An arginine stood in a loop at the edge of the binding site, close to an aspartate and beside a hydrophobic patch formed by helices. This surface belonged to an HPt domain-containing protein, and the binder set against it was a nanobody of 122 residues. Every structure was computed, and every verdict on binding was predicted from the modeled interface rather than measured.

Target sequence: MIEPNLNYIEQLARGDDSIRQTLIQVIKDEFPDEKKEYFECLKTKNSEIIASNVHRIKHKFSILGLETSYNSAVKLEEVLRNNQSNQGLQEEFENTLAAITKYLKTI

Starting nanobody, numbered sequentially rather than by an antibody scheme: QVQLQESGGGLVQAGGSLRLSCAASGSIFNYRIMGWYRQAPGKEREFVATILGGRYTNYADSVKGRFTISRDNAKNTVYLQMNSLKPEDTAVYYCAVFEFSLGPFPSSSRYWGQGTQVTVSS

Folding the sequences together gives this model.
Amino acid sequence: MIEPNLNYIEQLARGDDSIRQTLIQVIKDEFPDEKKEYFECLKTKNSEIIASNVHRIKHKFSILGLETSYNSAVKLEEVLRNNQSNQGLQEEFENTLAAITKYLKTI
Amino acid sequence: QVQLQESGGGLVQAGGSLRLSCAASGSIFNYRIMGWYRQAPGKEREFVATILGGRYTNYADSVKGRFTISRDNAKNTVYLQMNSLKPEDTAVYYCAVFEFSLGPFPSSSRYWGQGTQVTVSS
């Protein structure tokens, strides 16, 4: 089950609401564009370009407390940088994107 | 580590203006939030304003529309322009820097300046 959460953001903010709100706003502003760019890059079928997008997006998995999804994204990135593909890892990555999209609407 | 030096405090009449500045030492990190907090005598320290990357700003409700935070990345300096000052703005103003890293091992560090007194007379 993919369940984004704010635990890491709360830890980083250390009880400061202004820091917490800033980190949340950065994610809300950046993630939709990063997701859109990922799907555009898939059309290029260029594994290195896609891997760069995965690399950038996976950091948002980490800050949203998605350690398992982060680790899977690391594996997907490695596969892509070796000019290979893995449908299972790609589906998992994209399911995580959808879960984050839904989650950001609730906060 | 990060050393912070505030300047620009002083005594001003109500309705007046002051500009605080805070120079930060050390290396610039991508994820460095700079800000201002204040503490009046007998009160807890309270949030005033923060800025990340020159773009993401946040203000306490009590200062919105009167105070403006900005930064000069080349000088590693944050500013607080305080307009329409009121006696209730009287406090020691502290510069703060919050540095954090993202990734599988997130961490944060928090640094405070020594403070600069702002006194607003009626």
């Amino acid at each position: 089950m993919i369940e984004p959460n704010l635990n890491y953001i709360e830890q980083l903010a250390r009880g400061d609401d202004s820091i917490r709100q800033t980190l949340i706003q950065v994610i809300k502003d950046e993630f939709p564009d990063e997701k859109k760019e990922y799907f555009e890059c898939l059309k290029t079928k260029n594994s290195e370009i896609i891997a760069s997008n995965v690399h950038r997006i996976k950091h948002k998995f980490s800050i949203l407390g998605l350690e398992t999804s982060y680790n899977s994204a690391v594996k997907l990135e490695e596969v892509l940088r070796n000019n290979q593909s893995n449908q299972g890892l790609q589906e998992e990555f994209e399911n995580t994107l959808a879960a984050i999209t839904k989650y950001l609407k609730t906060i | 580590q990060v050393q912070l030096q505030e300047s620009g405090g002083g005594l001003v009449q109500a309705g007046g203006s002051l500009r605080l500045s805070c120079a930060a030492s050390g290396s610039i990190f991508n994820y460095r939030i700079m800000g201002w907090y204040r503490q009046a005598p007998g009160k807890e320290r309270e949030f005033v304003a923060t800025i990340l990357g020159g773009r993401y700003t946040n203000y306490a409700d009590s200062v919105k529309g009167r105070f403006t935070i900005s930064r000069d990345n080349a000088k590693n300096t944050v500013y607080l322009q305080m307009n329409s000052l009121k006696p209730e703005d009287t406090a020691v103003y502290y510069c703060a820097v919050f540095e954090f890293s993202l990734g599988p091992f997130p961490s944060s560090s928090r640094y405070w300046g020594q403070g600069t007194q702002v006194t607003v007379s009626s």

At the start, the nanobody's CDR3 loop covered the target's Leu12, Ile19, Leu23 and Ile63 and reached that arginine, Arg14. CDR1 and CDR2 lay along the target helix bearing Thr22, Val26 and Asp29, while the framework met the target's Asp16 and Ser18.

The first design, I33P+R110Q, was predicted to diminish binding severely. In CDR1, Ile33 had rested against the target's Ile19 and Thr22, while Arg110 in CDR3 had hydrogen-bonded to the backbone of target Ala13. The variant could not be placed reliably, so its contacts were unknown and neither swap could be blamed alone.

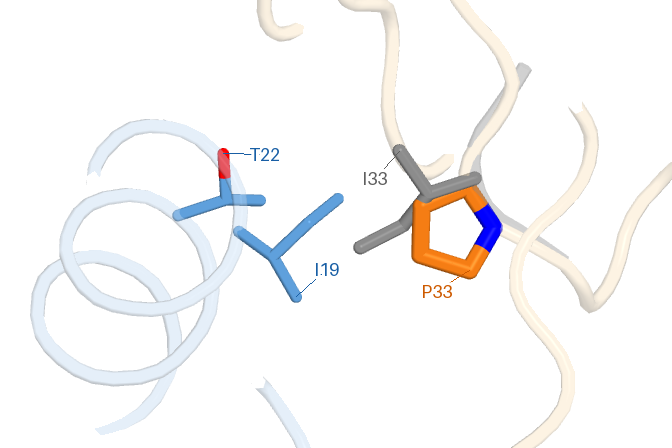
I33P on the earlier pose near Ile19 and Thr22, with the old side chain gray, the new one orange and target residues blue. Throughout, dashed lines are the polar contacts of just the one model drawn; only those that persist from model to model count as bonds in the text.

With F98K, computed binding went far down. Phe98 in CDR3 had leaned on the target's Ile19, and the lysine variant had no dependable placement. Burying a charge against that hydrocarbon side chain was probably costly.

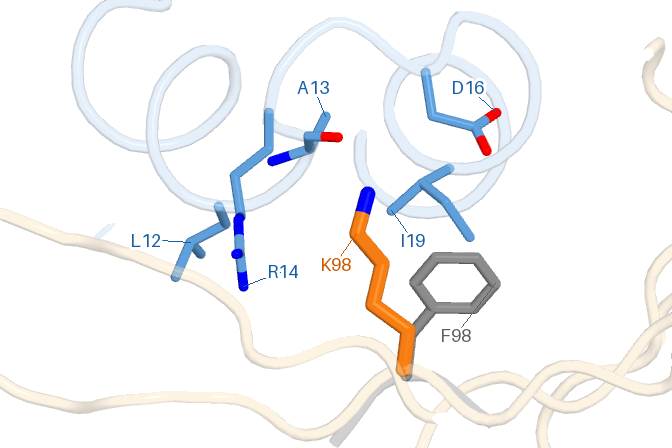
F98K on the earlier pose, with target Leu12, Ala13, Arg14, Asp16 and Ile19.

Y31N+Y56R+P104A came out ahead in the prediction and became the best design so far. In CDR2, Tyr56 had lain against the target's Val26 and Asp29, whereas arginine formed a salt bridge with Asp29. Position 31 in CDR1 made no lasting contact either way. In CDR3, Pro104 had met target Tyr70, while alanine only grazed target His59, and the binder's Gly103 lost its backbone hydrogen bond to target Ser62. Elsewhere, CDR3 gained contacts with the target's Leu12, Arg14 and Ile63. The new charge pair was a plausible source of the gain, though no swap was isolated.

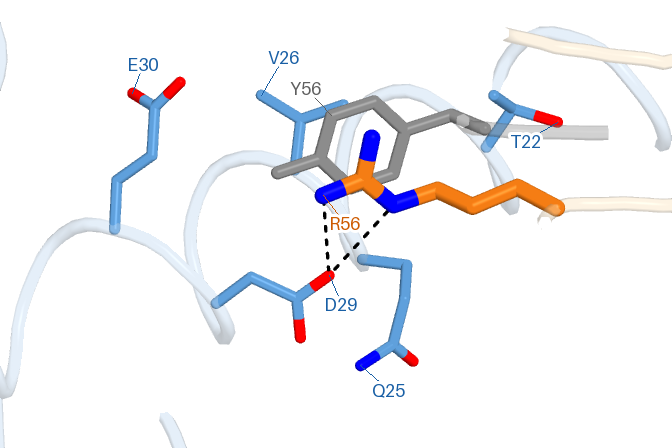
Y56R beside target Val26, Asp29 and Glu30.

R56Y+L102F+P106A came out behind in the prediction. Restoring the binder's Tyr56 gave up the salt bridge to target Asp29. In CDR3, Phe102 met target Ile63 as leucine had, but Ala106 reached only Tyr8, where proline had spanned the target's Tyr8, Leu12 and Ile63. Either loss could have contributed.

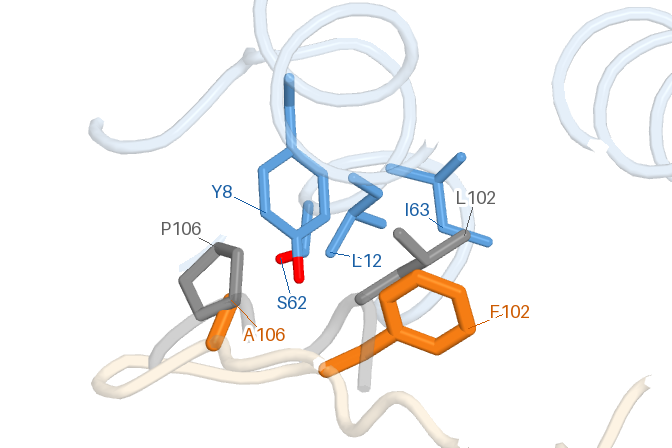
L102F+P106A near target Tyr8, Leu12 and Ile63, with the old binder laid onto the new pose.

F98M was predicted to diminish binding. The binder's Phe98 by then covered the target's Leu12, Ala13 and Ile19. Methionine kept Ile19 and reached target Leu23 but let go of the others, suggesting that a flexible hydrophobic chain was an incomplete substitute for the broad ring.

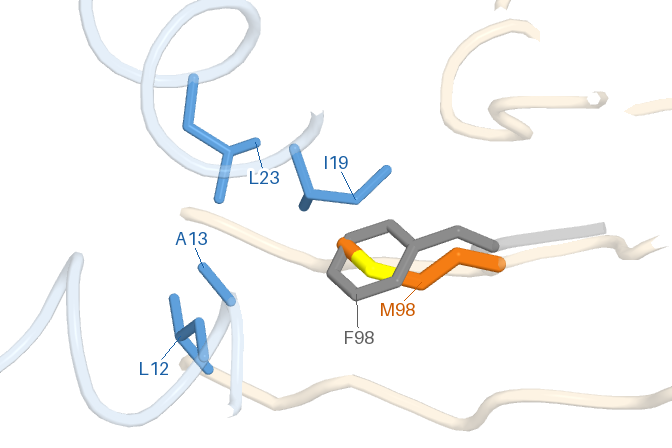
F98M among target Leu12, Ala13, Ile19 and Leu23.

Computed binding fell steeply with L102S+G103P+S107V, all in CDR3. Leu102 had pressed against target Ile63, while the binder's Gly103 and Ser107 had only brushed target His59 and Leu12, respectively. No trustworthy complex emerged. Serine may have removed a useful hydrophobic contact, or proline may have barred a backbone shape that glycine allowed.

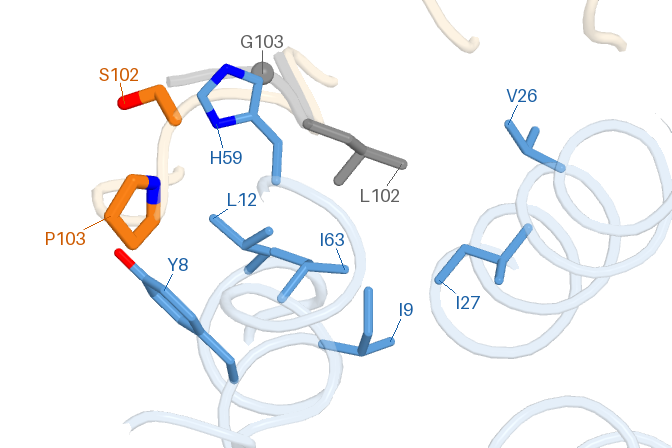
L102S+G103P on the earlier pose, near target Leu12, His59 and Ile63.

L52Y+F98L left computed binding about level and was not carried forward. In CDR2, Tyr52 kept leucine's contact with target Thr22 and extended to Val26. The binder's Leu98 held target Ile19 but lost Leu12 and Ala13. A gain may have offset a loss, or both swaps may have mattered little.

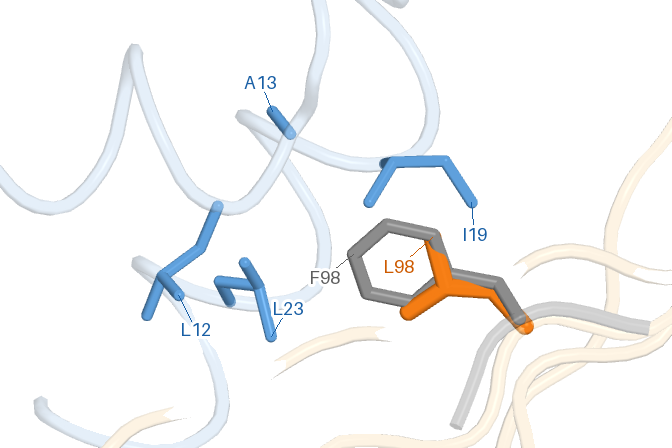
F98L with target Leu12, Ala13, Ile19 and Leu23.

P106I came out far behind in the prediction. The binder's Pro106 had nestled among target Tyr8, Leu12 and Ile63, and with isoleucine the nanobody's position became uncertain. Since the earlier alanine variant had still docked, the branched side chain was perhaps too bulky, and proline's ring may also have helped shape the loop.

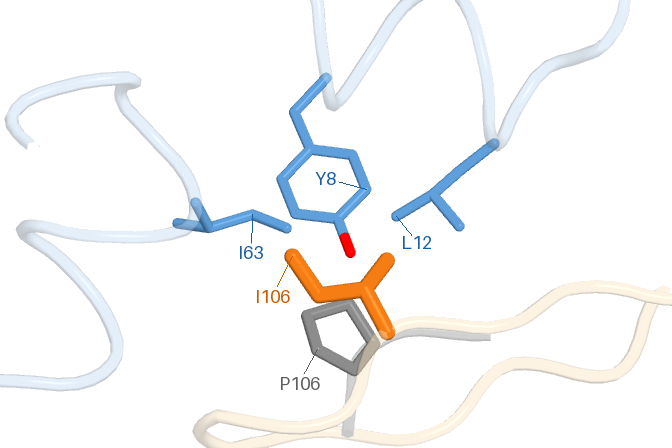
P106I on the earlier pose, among target Tyr8, Leu12 and Ile63.

R110E was predicted to diminish binding greatly. In the best design so far, Arg110 lay against target Asp16 and formed a salt bridge with it. The glutamate variant gave no reliable arrangement, plausibly because the swap turned attraction into repulsion.

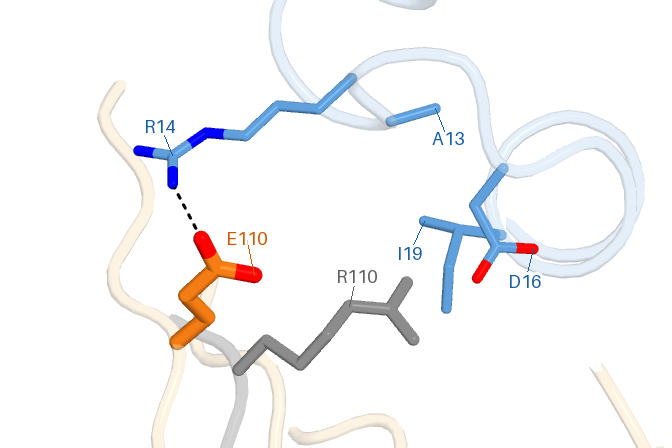
R110E near target Ala13, Arg14, Asp16 and Ile19.

N31R was predicted to boost binding and was kept. The binder's Asn31, like the original tyrosine, had found no steady partner, but arginine formed a salt bridge with target Glu30. This swap came alone, so the gain was its own, probably because arginine had both the reach and the charge to engage that carboxylate.

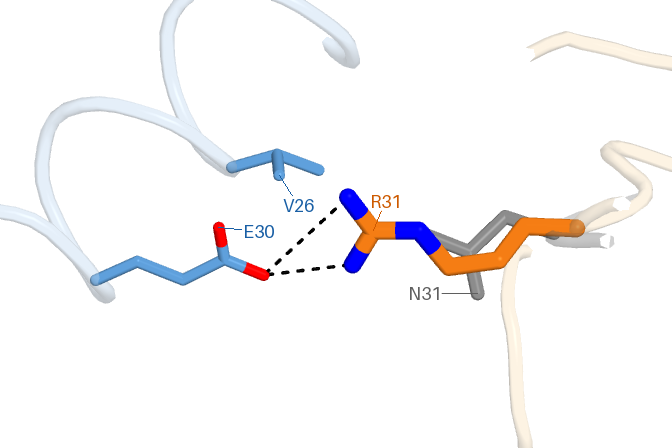
N31R beside target Val26 and Glu30.

With R31H+L102I+S108N, computed binding dropped sharply. The swaps replaced the binder's partners for target Glu30 and Ile63, along with Ser108 in CDR3. That serine had sat against target Leu12, hydrogen-bonded to its backbone, and used its own backbone to bond to target Arg14. The new complex was too uncertain to show which change mattered.

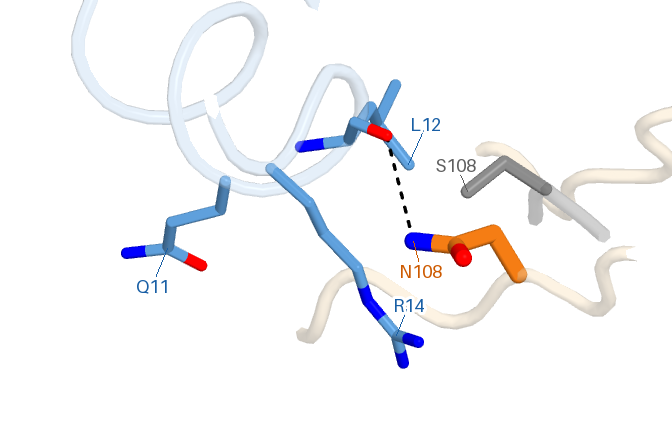
S108N near target Gln11, Leu12 and Arg14.

Computed binding went up with T57I+S107G, which became the best design so far. Position 57 in CDR2 had no steady contact before or after, and the binder's Gly107 merely skimmed target Tyr8 and Leu12, much as serine had skimmed Leu12. New hydrogen bonds appeared elsewhere, from the binder's Thr50 to target Ser18, its Pro106 backbone to target Tyr8, and its Arg110 to the backbone of target Ala13. Glycine may have let CDR3 settle more closely, but the swapped residues' own contacts did not explain the gain.

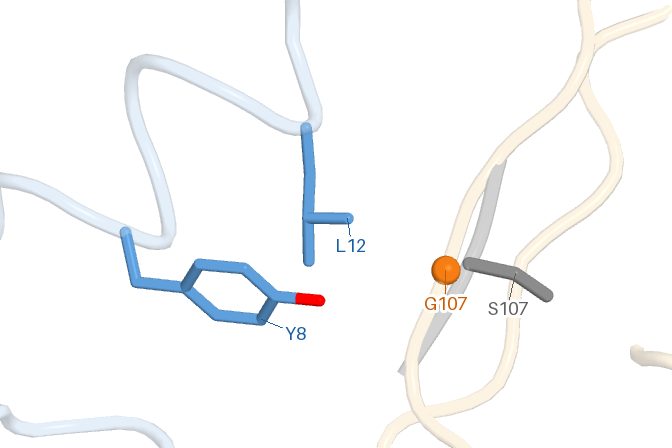
S107G beside target Tyr8 and Leu12.

L52K+R56G+S108D fell far behind in the prediction. The binder's Lys52 left target Thr22 for Val26 and a salt bridge with Glu30, while its Arg31 lost that same partner. Its Gly56 gave up the bridge to target Asp29, and its Asp108 traded serine's contacts for a bridge to target Arg14. The whole nanobody shifted, and framework Tyr37 lost its hydrogen bond to target Asp16. The new charge pairs apparently did not repay what was displaced.

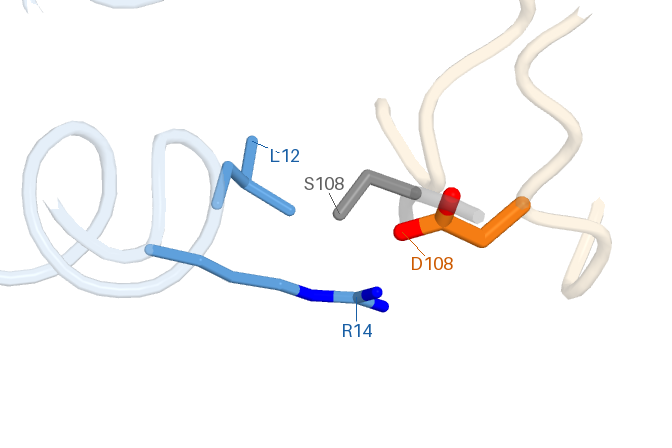
S108D with target Leu12 and Arg14.

R56S+F100Y+A104K was predicted to diminish binding by a wide margin. The binder's Ser56 still touched target Val26 but offered Asp29 a hydrogen bond in place of a salt bridge. In CDR3, Tyr100 kept phenylalanine's contact with target Leu23 and added Leu12, while Lys104 lost alanine's faint touch on target His59. Hydrogen bonds around target Ser18 and Thr22 also rearranged. The missing charge at binder position 56 was one possible cause among several.

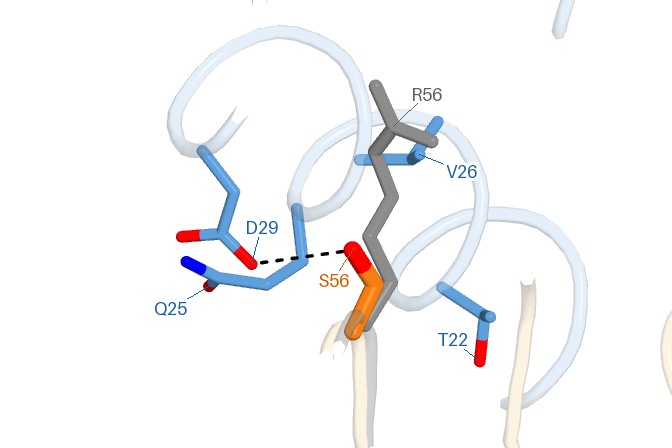
R56S near target Val26 and Asp29, with the old binder laid onto the new pose.

S108D alone sent computed binding far down. The binder's aspartate again paired with target Arg14, but serine's close fit against target Leu12 and its backbone-linked hydrogen bonds vanished. The disturbance spread: the binder's Phe98 lost target Leu12 and Ala13, its Pro106 lost the bond to target Tyr8, and its Arg110 moved near the like-charged Arg14. A small hydrogen-bond donor seemed to suit this spot better than a carboxylate, which cannot donate to a backbone carbonyl.

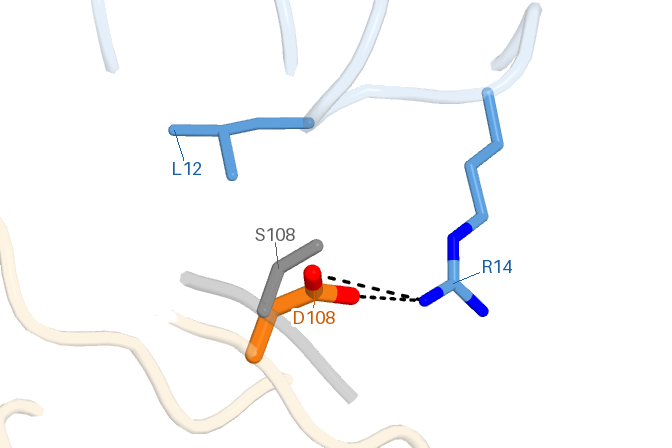
The single swap S108D beside target Leu12 and Arg14.

L52T+L102V+G103Y came out far behind in the prediction. The binder's Leu52 and Leu102 had touched target Thr22 and Ile63, respectively, and its Gly103 had lain just within reach of target His59. Shorter side chains may have fallen short, or tyrosine may have crowded the loop, but no credible placement was available to tell.

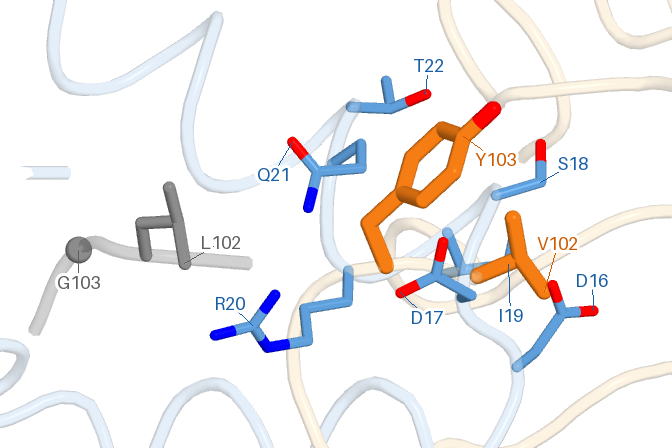
L102V+G103Y on the earlier pose, with target residues Asp16 through Thr22.

Computed binding went down with F98I+A104D. The binder's Phe98 had by then spanned target Leu12, Ala13, Ile19 and Leu23, whereas isoleucine retained only Ile19. The binder's Asp104 gained hydrogen bonds to target His55 and His59, but its Pro106 and Ser108 lost contacts and its Arg110 approached target Arg14. Looser packing across CDR3 probably outweighed the polar gains.

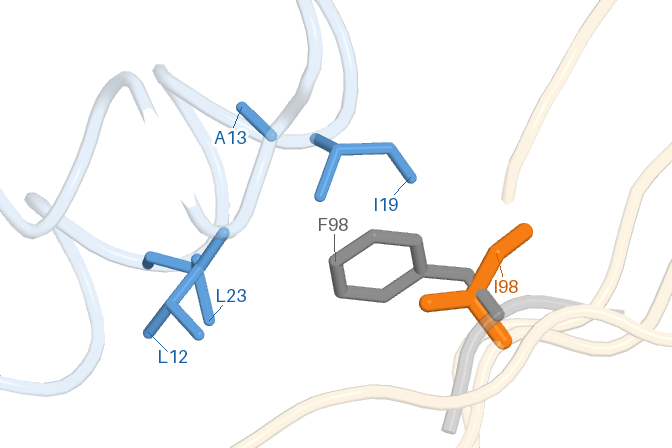
F98I among target Leu12, Ala13, Ile19 and Leu23.

F98H left predicted binding essentially unchanged, and phenylalanine stayed. The binder's histidine kept target Ala13 and Ile19, lost Leu23, touched Arg14, and exchanged packing against Leu12 for a hydrogen bond to its backbone. A flat ring with a donor could apparently make up for some lost hydrophobic surface.

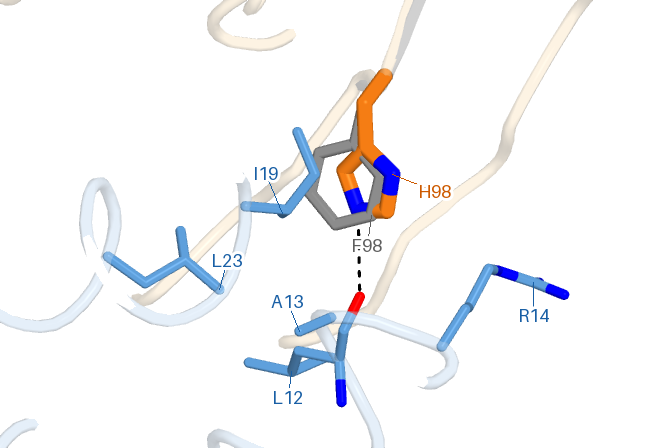
F98H with target Leu12, Ala13, Arg14, Ile19 and Leu23.

R31H+L102A+G103I was predicted to diminish binding heavily. It replaced the binder's arginine paired with target Glu30, its leucine against target Ile63 and its glycine near target His59, and the resulting complex was poorly defined. Every design that changed Gly103 fared this way, but each also changed Leu102, so their roles could not be separated.

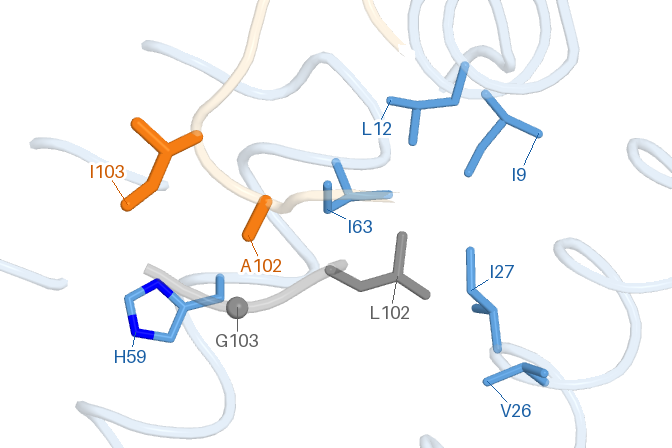
L102A+G103I on the earlier pose, near target Leu12, His59 and Ile63.

The best design overall was the one reached with T57I+S107G, which differed from the start by Y31R+Y56R+T57I+P104A+S107G. It came out far ahead of the starting nanobody in the prediction, with moderate confidence in its modeled interface.

Final sequence: QVQLQESGGGLVQAGGSLRLSCAASGSIFNRRIMGWYRQAPGKEREFVATILGGRRINYADSVKGRFTISRDNAKNTVYLQMNSLKPEDTAVYYCAVFEFSLGAFPGSSRYWGQGTQVTVSS

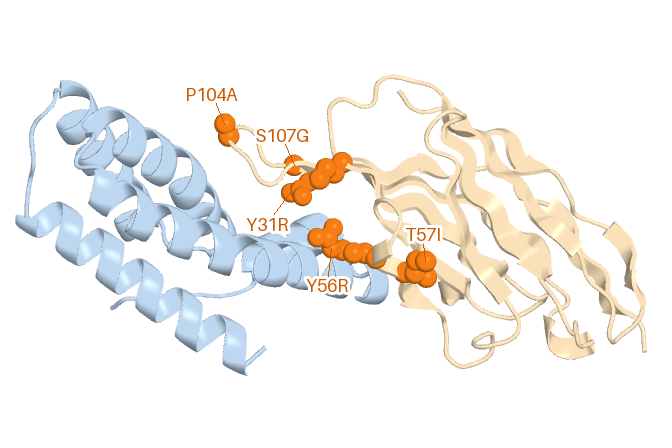
The final complex, with the target pale blue, the binder pale orange and the side chains that differ from the start as orange spheres.

For this target, the predictions favored a hydrophobic center flanked by positive charges. The center came from CDR3, with Phe98 over target Leu12, Ala13, Ile19 and Leu23, Phe100 on target Leu23, Leu102 on target Ile63, and Pro106 against target Tyr8 and Ile63. A flat ring, phenylalanine or histidine, was the best-supported choice at binder position 98, although leucine was tolerated alongside L52Y. The binder's Ile33, Phe47 and Leu52 extended the packing along the target helix, and its Tyr37, Thr50 and Asn58 added hydrogen bonds.

Around that center, the predictions favored arginines at binder positions 31, 56 and 110, facing target Glu30, Asp29 and Asp16, and serine at 108 to meet the backbone of target Leu12. Small residues at binder positions 103, 104 and 107 accompanied the best result, though none was tested alone. The predictions argued against lysine at 98, isoleucine at 106 and an acid at 108 or 110: even a salt bridge to the target's Arg14 was a poor trade when it cost the close fit around Leu12.